The target is a bacterial phosphate propanoyltransferase.

Target sequence: MYPSVRPMNSQRFLVEVSARHIHLSEPHCAEIFGKGYELKKIKDLSQPGLFACQETVDIQIGQETLKEIRVVGPLRSRTQIEISRTDAHHLKTDAPLRLSGDLEDSQGCAVIGPQGVANLKEGLITAKRHLHLNPEEAQKLNLKNGQEISIKIKGERELIFHKVTTRVDPSYKAAVHLDTDEGNAAGIKGRGEGEIKTSLRGGRPKAADEAIS

Starting minibinder: MIDFDDIDLDRVFRAFARFVLRRFNGDEGAIRAHLRNMSDTPLSRYLRRRMYQALDRDELADLLV

The two are predicted to dock like this:
């Protein structure tokens, strides 16, 4: 795939809007869909190895339910549900803003499927916007895992997203991920393009290590 | 003994019933076949029992309101 990767400071990135979804652990998948159940892929996602499944679940907190939450495979070690702030409002919950994997003390909920219900004590988060990179891409861009950057989205609803967290892993392919609220604010339907903005205060970039504290 | 602390069983049942009704397009025969094949956890046994009661009493429409 060849969108051209530009030299530093002029790089444009794929921007994708990630709709609400769930990743399941094997035990929860068994509880919700049945022992030994195999998720049925309907399409690959842009990040290598991830796929959207035919299966959906409902999630419930108190009296509120979100229906038809897409299952994303493959199975993981921990069940995680990612929603938008708008979804959290409809569920009447203050699910914390987190990156994938950062689930400790997050919101619990019931996960409802055709074979039963898994009761989660934690795992429901609102997704924090981020930039996926593999190590080679990160090195070319001089970006480190955990580094926060700004991304400009051009168009009729032009804006700059600050606090886009860089995530570096060998399994990743360069893409910025936004939730549906962020996509709507930026006028993106599914996919768009963004570019890194260097933040300059007083005309000089700061050393990365001194910015971490 | 089943500890369902912090679970509103009626609301969970209603959500499950709506999920199943939607999945099987309200087909009672398909729903009953599905219920026979459900996994056997304490919560799933409760849900199955409540579903059978609703089916046997012709009360499924009340769950859509």
């Amino acid at each position: 795939m060849y969108p051209s990767v530009r030299p530093m400071n002029s790089q444009r990135f794929l921007v994708e809007v990630s709709a609400r979804h769930i990743h399941l652990s094997e035990p929860h998948c068994a509880e919700i869909f049945g022992k030994g159940y195999e998720l049925k892929k309907i399409k690959d996602l842009s990040q290598p190895g991830l796929f959207a499944c035919q299966e959906t679940v409902d999630i419930q907190i108190g009296q509120e339910t979100l229906k038809e939450i897409r299952v994303v495979g493959p199975l993981r070690s921990r069940t995680q549900i990612e929603i938008s702030r708008t979804d959290a409002h409809h569920l009447k919950t203050d699910a914390p803003l987190r990156l994938s994997g950062d689930l400790e003390d997050s919101q619990g909920c019931a996960v409802i499927g055709p074979q039963g219900v898994a009761n989660l004590k934690e795992g429901l988060i609102t997704a924090k916007r981020h930039l996926h990179l593999n190590p080679e891409e990160a090195q070319k861009l001089n970006l480190k895992n955990g580094q926060e950057i700004s991304i400009k989205i051009k168009g009729e609803r032009e804006l700059i997203f600050h606090k886009v967290t860089t995530r570096v892993d060998p399994s990743y392919k360069a893409a910025v991920h936004l939730d549906t609220d962020e996509g709507n604010a930026a006028g993106i339907k599914g996919r768009g393009e963004g570019e890194i903005k260097t933040s300059l205060r007083g005309g000089r970039p700061k050393a990365a290590d001194e910015a971490i504290s | 003994m089943i500890d369902f602390d912090d679970i509103d069983l009626d609301r969970v049942f209603r959500a499950f019933a709506r999920f199943v009704l939607r999945r099987f397009n309200g087909d009672e025969g398909a729903i009953r076949a599905h219920l026979r094949n459900m996994s056997d956890t304490p919560l799933s046994r409760y849900l199955r029992r409540r579903m059978y009661q609703a089916l046997d009493r012709d009360e499924l429409a009340d769950l859509l309101v």

Every structure and outcome here reflects how a predictive model saw the interface, and none was measured in a lab.

The first variant, V20->L in the binder's helix 1, was predicted to improve binding. Valine had made no lasting contact with the target, while leucine just reached the target's P114. Elsewhere, the binder's D6 gained a salt bridge to the target's K121, and its A15 settled against the target's I112. The leucine's own contact was so light that the benefit may have come from a small change in how the helix sat. This variant became the reference.

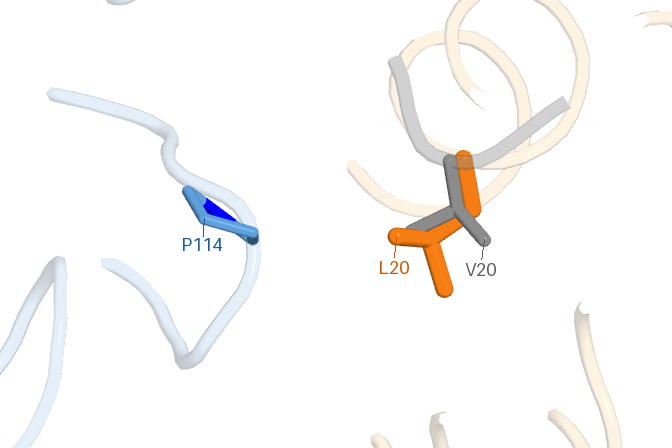
V20->L beside the target's P114, with the old side chain in gray, the new one in orange and target residues in blue. Dashes in these pictures mark polar contacts in a single prediction; the description keeps to bonds found in a majority of the models.

M38->H, in the loop after the binder's helix 2, left computed binding about level. Methionine had rested against the target's Q115, whereas histidine found no consistent partner, and the binder's S39 lost its backbone hydrogen bond to Q115. However, the binder's H34 now touched Q115 and its T41 hydrogen-bonded to the target's E31, which may have offset the losses. The reference kept methionine.

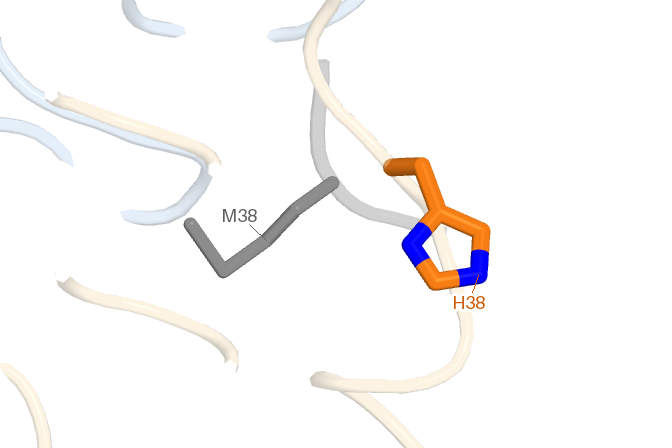
M38->H, with the old binder overlaid on the new pose and no target residue near enough to be shown.

With R22->K in helix 1, computed binding went down. Arginine had formed salt bridges with the target's D58 and E68, despite lying against the positive K67. Lysine carried the same charge but paired only with E68, and the binder's R11 also lost its backbone hydrogen bond to the target's Q60. Arginine's broad guanidinium group probably spanned the acidic side chains in a way that a single amine could not. The edit was dropped.

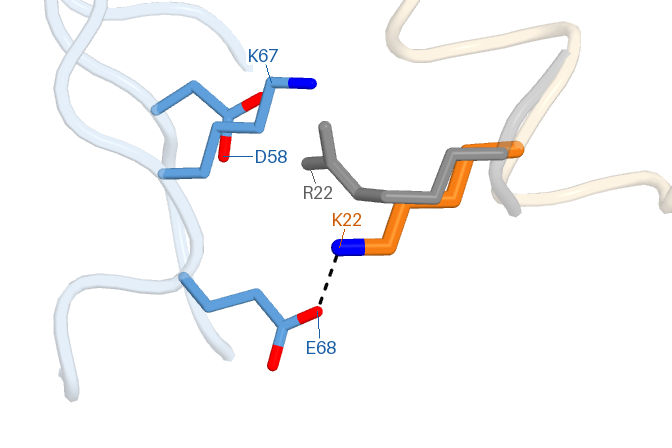
R22->K with the target's D58, K67 and E68.

R22->F was predicted to impair binding. Phenylalanine lay against the target's E68 but could form no salt bridge, and hydrophobic contacts slipped elsewhere: the binder's F19 left the target's V57, and its L47 left V117. Removing the positive charge near the target's K67 apparently did not make up for losing the acidic partners, so arginine stayed.

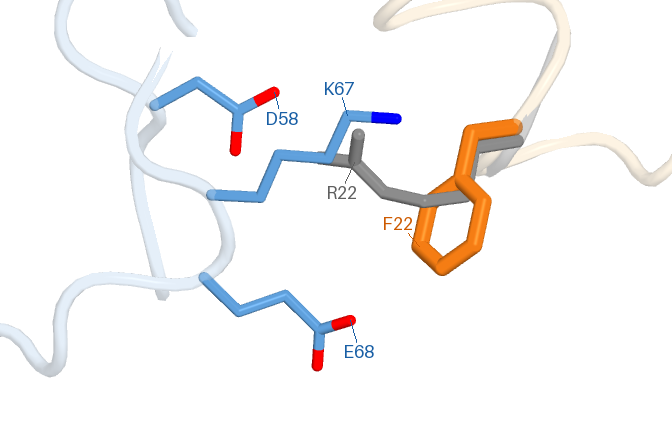
R22->F with the target's D58, K67 and E68.

D6->E, in the binder's N-terminal loop, made little difference to predicted binding. Aspartate's salt bridge with the target's K121 gave way to a glancing contact from the longer glutamate. That suggested the bridge contributed little, as is common for exposed charge pairs on flexible segments. The reference was unchanged.

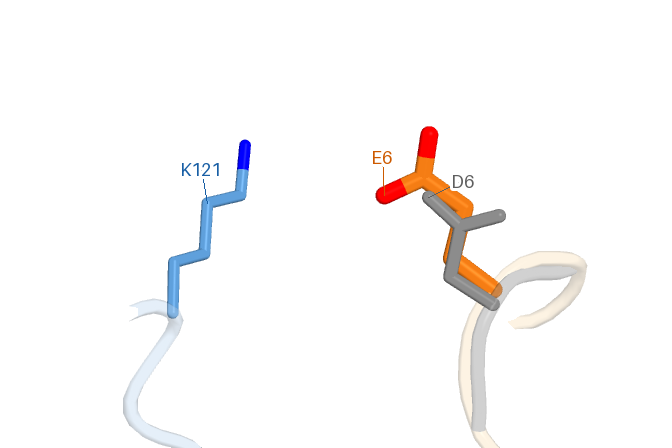
D6->E next to the target's K121.

Computed binding held steady with R23->K in helix 1. Both side chains leaned against the target's P114, and the methylene stretch they share was probably enough to cover the proline ring. Unlike its neighbor at position 22, this arginine had no salt bridge with the target to lose. The edit was not adopted.

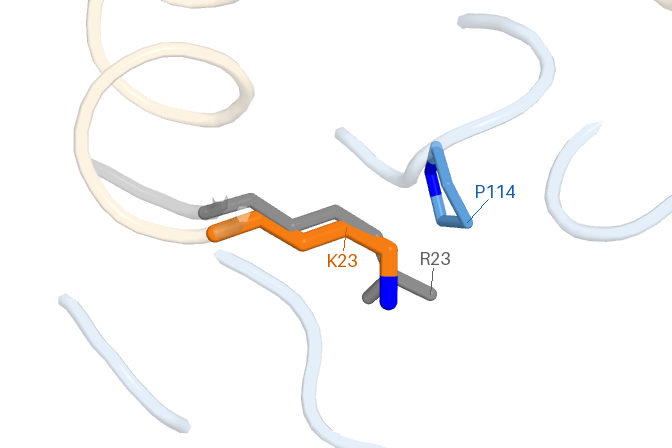
R23->K against the target's P114.

F19->T, also in helix 1, sent computed binding sharply down. The phenylalanine had covered a broad patch of the target made of V57, D58, I112, G113 and P114. Threonine kept the I112 contact and hydrogen-bonded to D58, while the binder's R23 gained a hydrogen bond to the backbone of the target's T56. These polar additions seemed a poor exchange for the surface a large ring could bury, and phenylalanine was retained.

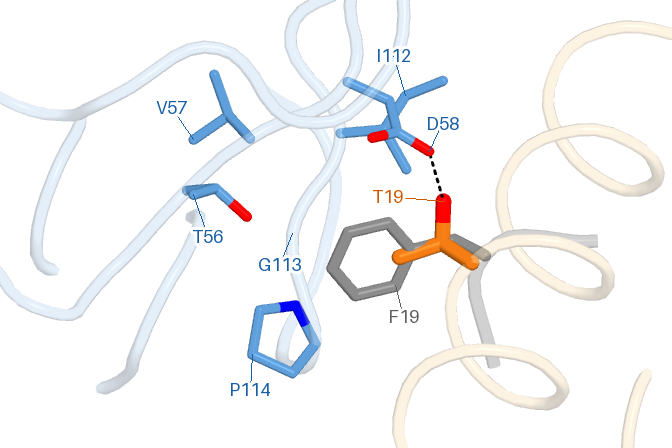
F19->T with the target's T56, V57, D58, I112, G113 and P114.

The loop edit S39->I was predicted to impair binding. Isoleucine preserved serine's backbone hydrogen bond to the target's Q115 and added a contact with the target's G34, so the contacts alone did not explain the decline. A bulky, branched side chain without a hydroxyl may have suited this spot poorly, close as it was to the target's main chain. Serine remained.

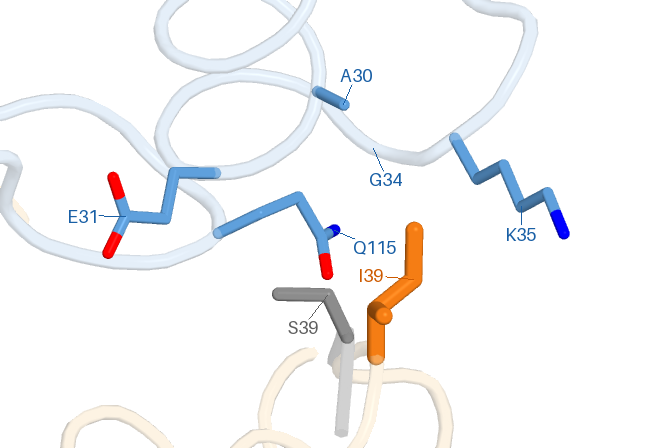
S39->I among the target's A30, E31, G34, K35 and Q115.

A15->L in helix 1 was predicted to impair binding severely. Alanine had sat against the target's I112, and with leucine the binder could no longer be placed reliably on the target. There were thus no new contacts to interpret, but the likeliest reading was that the helix approached too closely here to admit a larger side chain. The variant was discarded.

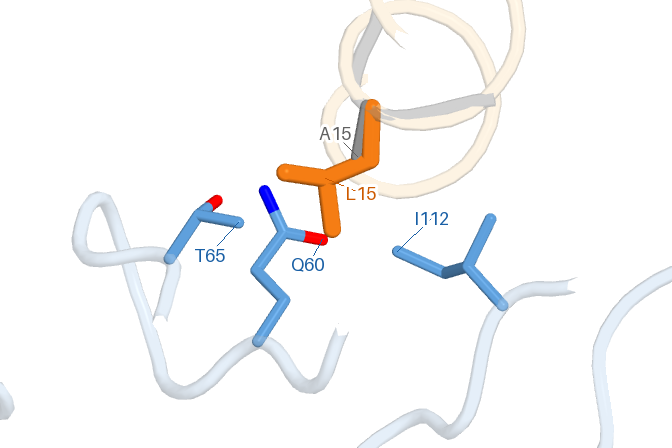
A15->L overlaid on the earlier design's pose, with the target's Q60, T65 and I112.

With S44->T in the binder's helix 3, computed binding went up. Serine had only grazed the target's Q115, whereas threonine lay against G116 and hydrogen-bonded to the backbone of V117. The binder's S39 also engaged the target's E31, including a hydrogen bond to its backbone. Helix 1 traded contacts: A15 moved from the target's I112 to Q60, R11 lost its bond to Q60, and V12 lost touch with V117. A slightly larger polar residue seemed to fit the exposed main chain of this target strand better. The variant became the new reference.

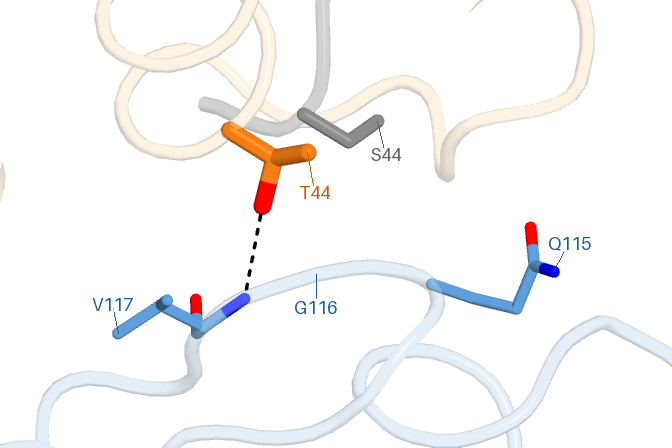
S44->T beside the target's Q115, G116 and V117.

H34->N in helix 2 had no clear effect on predicted binding. Asparagine kept histidine's hydrogen bond to the backbone of the target's P114 and added hydrogen bonding with Q115, though it no longer rested on the proline. Helix 1 gained some hydrophobic contacts, but the binder's S39 lost its hold on the target's E31 and its main-chain bond to Q115. Gains and losses may have cancelled, and histidine stayed.

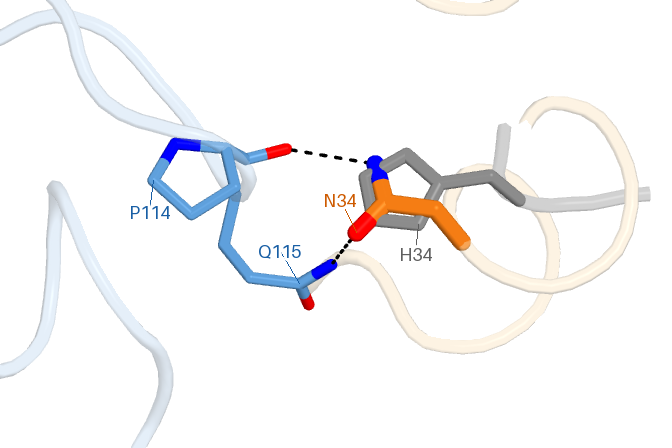
H34->N with the target's P114 and Q115.

T44->N was predicted to improve binding. Asparagine made the same contacts as threonine, touching the target's G116 and hydrogen-bonding to the backbone of V117. The visible differences lay elsewhere: the binder's V12 returned to V117 and its F16 reached G116, while its M38 let go of the target's Q115. The amide may have held the backbone bond in a geometry that let helix 1 sit closer. This edit was carried into the reference.

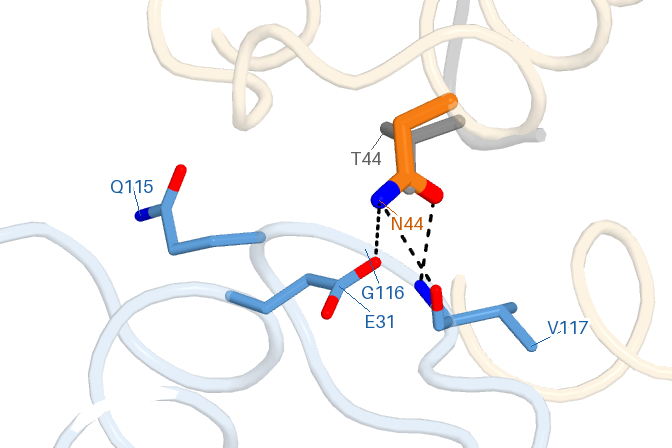
T44->N with the target's E31, Q115, G116 and V117.

Computed binding went down with F19->L. Leucine touched the same target residues as the reference's phenylalanine, namely D58, I112, G113 and P114, and the binder's M38 and N44 even gained hydrogen bonds, so no missing partner accounted for the result. Leucine presumably covered the patch less fully than a flat ring. That would fit the larger drop seen with the smaller, polar threonine. The edit was rejected.

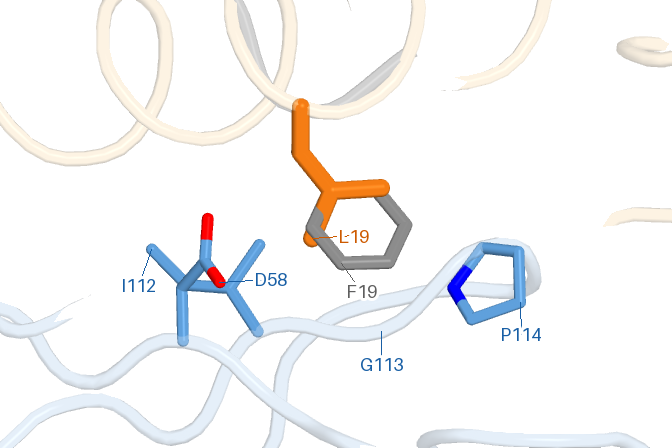
F19->L over the target's D58, I112, G113 and P114.

F16->H in helix 1 brought a steep fall in computed binding. Phenylalanine had lain across the target's I112, G116 and V117, and histidine kept I112 and V117 but lost G116. New contacts from the binder's H34 and M38 to the target's Q115 did not rescue it. A smaller, polar ring probably filled this nonpolar site poorly, and the reference stood.

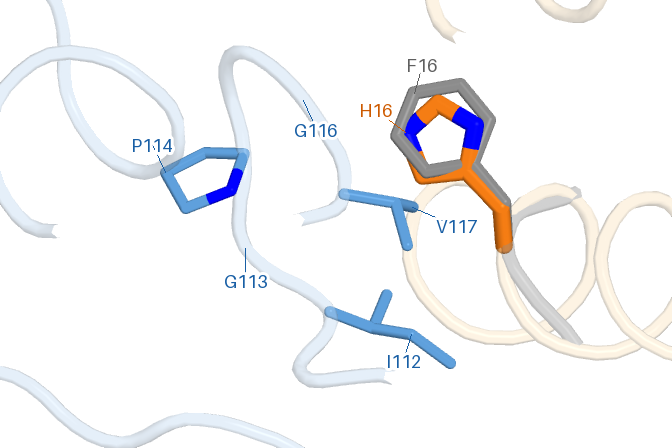
F16->H with the target's I112, G113, P114, G116 and V117.

Predicted binding was essentially unchanged by I7->L in the N-terminal loop. Leucine rested against the target's N119 just as isoleucine had, suggesting that this peripheral contact did not depend on where the side chain branched. Isoleucine was kept.

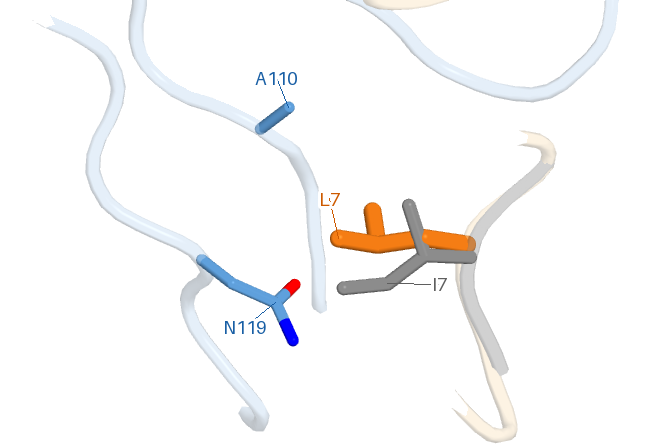
I7->L near the target's A110 and N119.

N44->F was predicted to impair binding greatly. Asparagine had fitted against the target's G116 and bonded to the V117 backbone, while the phenylalanine variant yielded no dependable binding arrangement. The ring could not supply that hydrogen bond and was probably too large for a space that had accepted serine, threonine and asparagine. The reference kept N44.

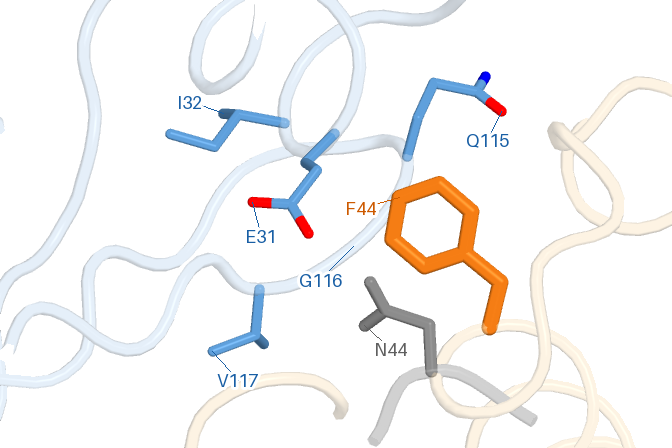
N44->F with the target's E31, I32, Q115, G116 and V117.

With F16->M, computed binding went far down. Methionine, like histidine, reached the target's I112 and V117 but missed G116, and a regained contact between the binder's M38 and the target's Q115 did not compensate. Since methionine is nonpolar, hydrophobicity alone appeared insufficient, and the site seemed to need the breadth and rigidity of the phenyl ring. The edit was set aside.

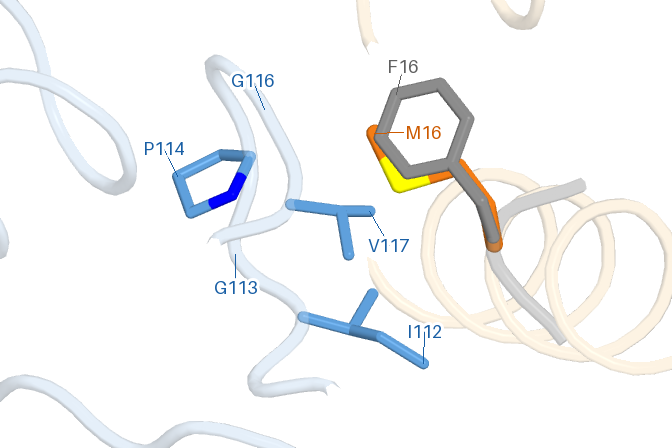
F16->M with the target's I112, G113, P114, G116 and V117.

S39->D was predicted to impair binding markedly. In the reference, this loop serine hydrogen-bonded to the backbone of the target's A30, E31 and Q115. Aspartate gave all of that up for a bond to the backbone of the target's K35. Despite some new binder contacts with Q115, the binder's A15, F16 and T41 lost the target's Q60, G116 and E31, respectively. A carboxylate cannot donate hydrogen bonds to backbone carbonyls and may have been repelled by E31. Together with the isoleucine result, this pointed to a need for a small, neutral hydroxyl side chain, and serine was retained.

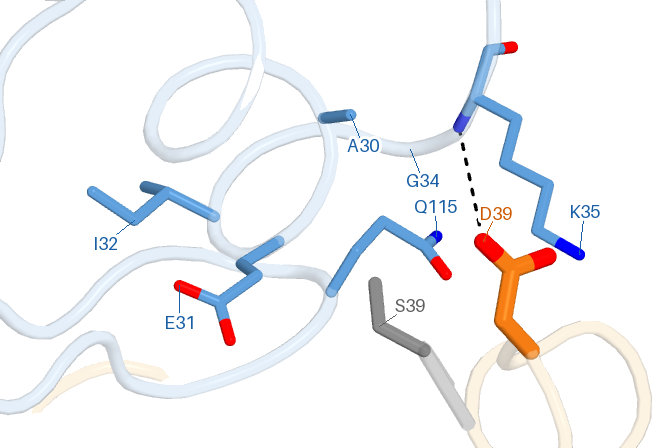
S39->D among the target's A30, E31, I32, G34, K35 and Q115.

The best design overall was the reference carrying V20->L + S44->N, the latter reached by way of threonine. Its predicted binding was far better than that of the starting design, and its interface was modelled with confidence.

Final sequence: MIDFDDIDLDRVFRAFARFLLRRFNGDEGAIRAHLRNMSDTPLNRYLRRRMYQALDRDELADLLV

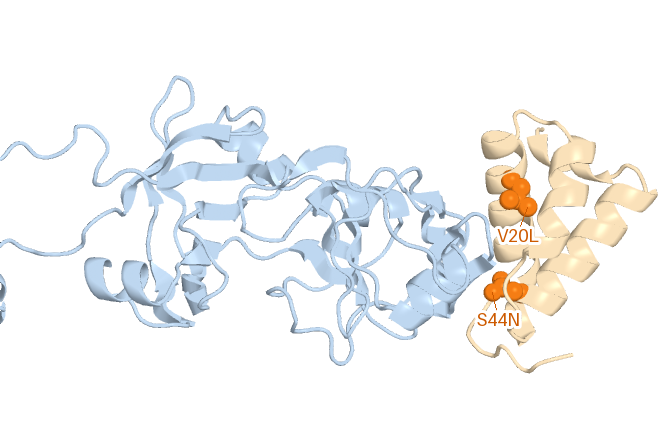
The whole final complex, with the target in pale blue, the binder in pale orange and the side chains that differ from the start as orange spheres.

For this target, the predictions favored a binder that covered the stretch from I112 to V117 with nonpolar side chains and hydrogen-bonded to the exposed backbone nearby. Binder positions 16 and 19 carried the hydrophobic center and each did best as phenylalanine, with V12, L43 and L47 gathered around the target's V117. Position 15 favored a small alanine, position 20 leucine over valine, and position 22 an arginine able to reach both D58 and E68 on the target. The backbone contacts were best served by compact, neutral polar residues: serine at binder position 39, facing the target's A30, E31 and Q115, and asparagine at 44, facing G116 and V117.

Binder positions 6, 7, 23, 34 and 38 each tolerated the one substitution tried, without a predicted gain. The changes to avoid, by these predictions, were bulky side chains at 15, 39 or 44, a negative charge at 39, lysine or phenylalanine at 22, and smaller or more polar replacements for the rings at 16 and 19, even when they brought extra hydrogen bonds.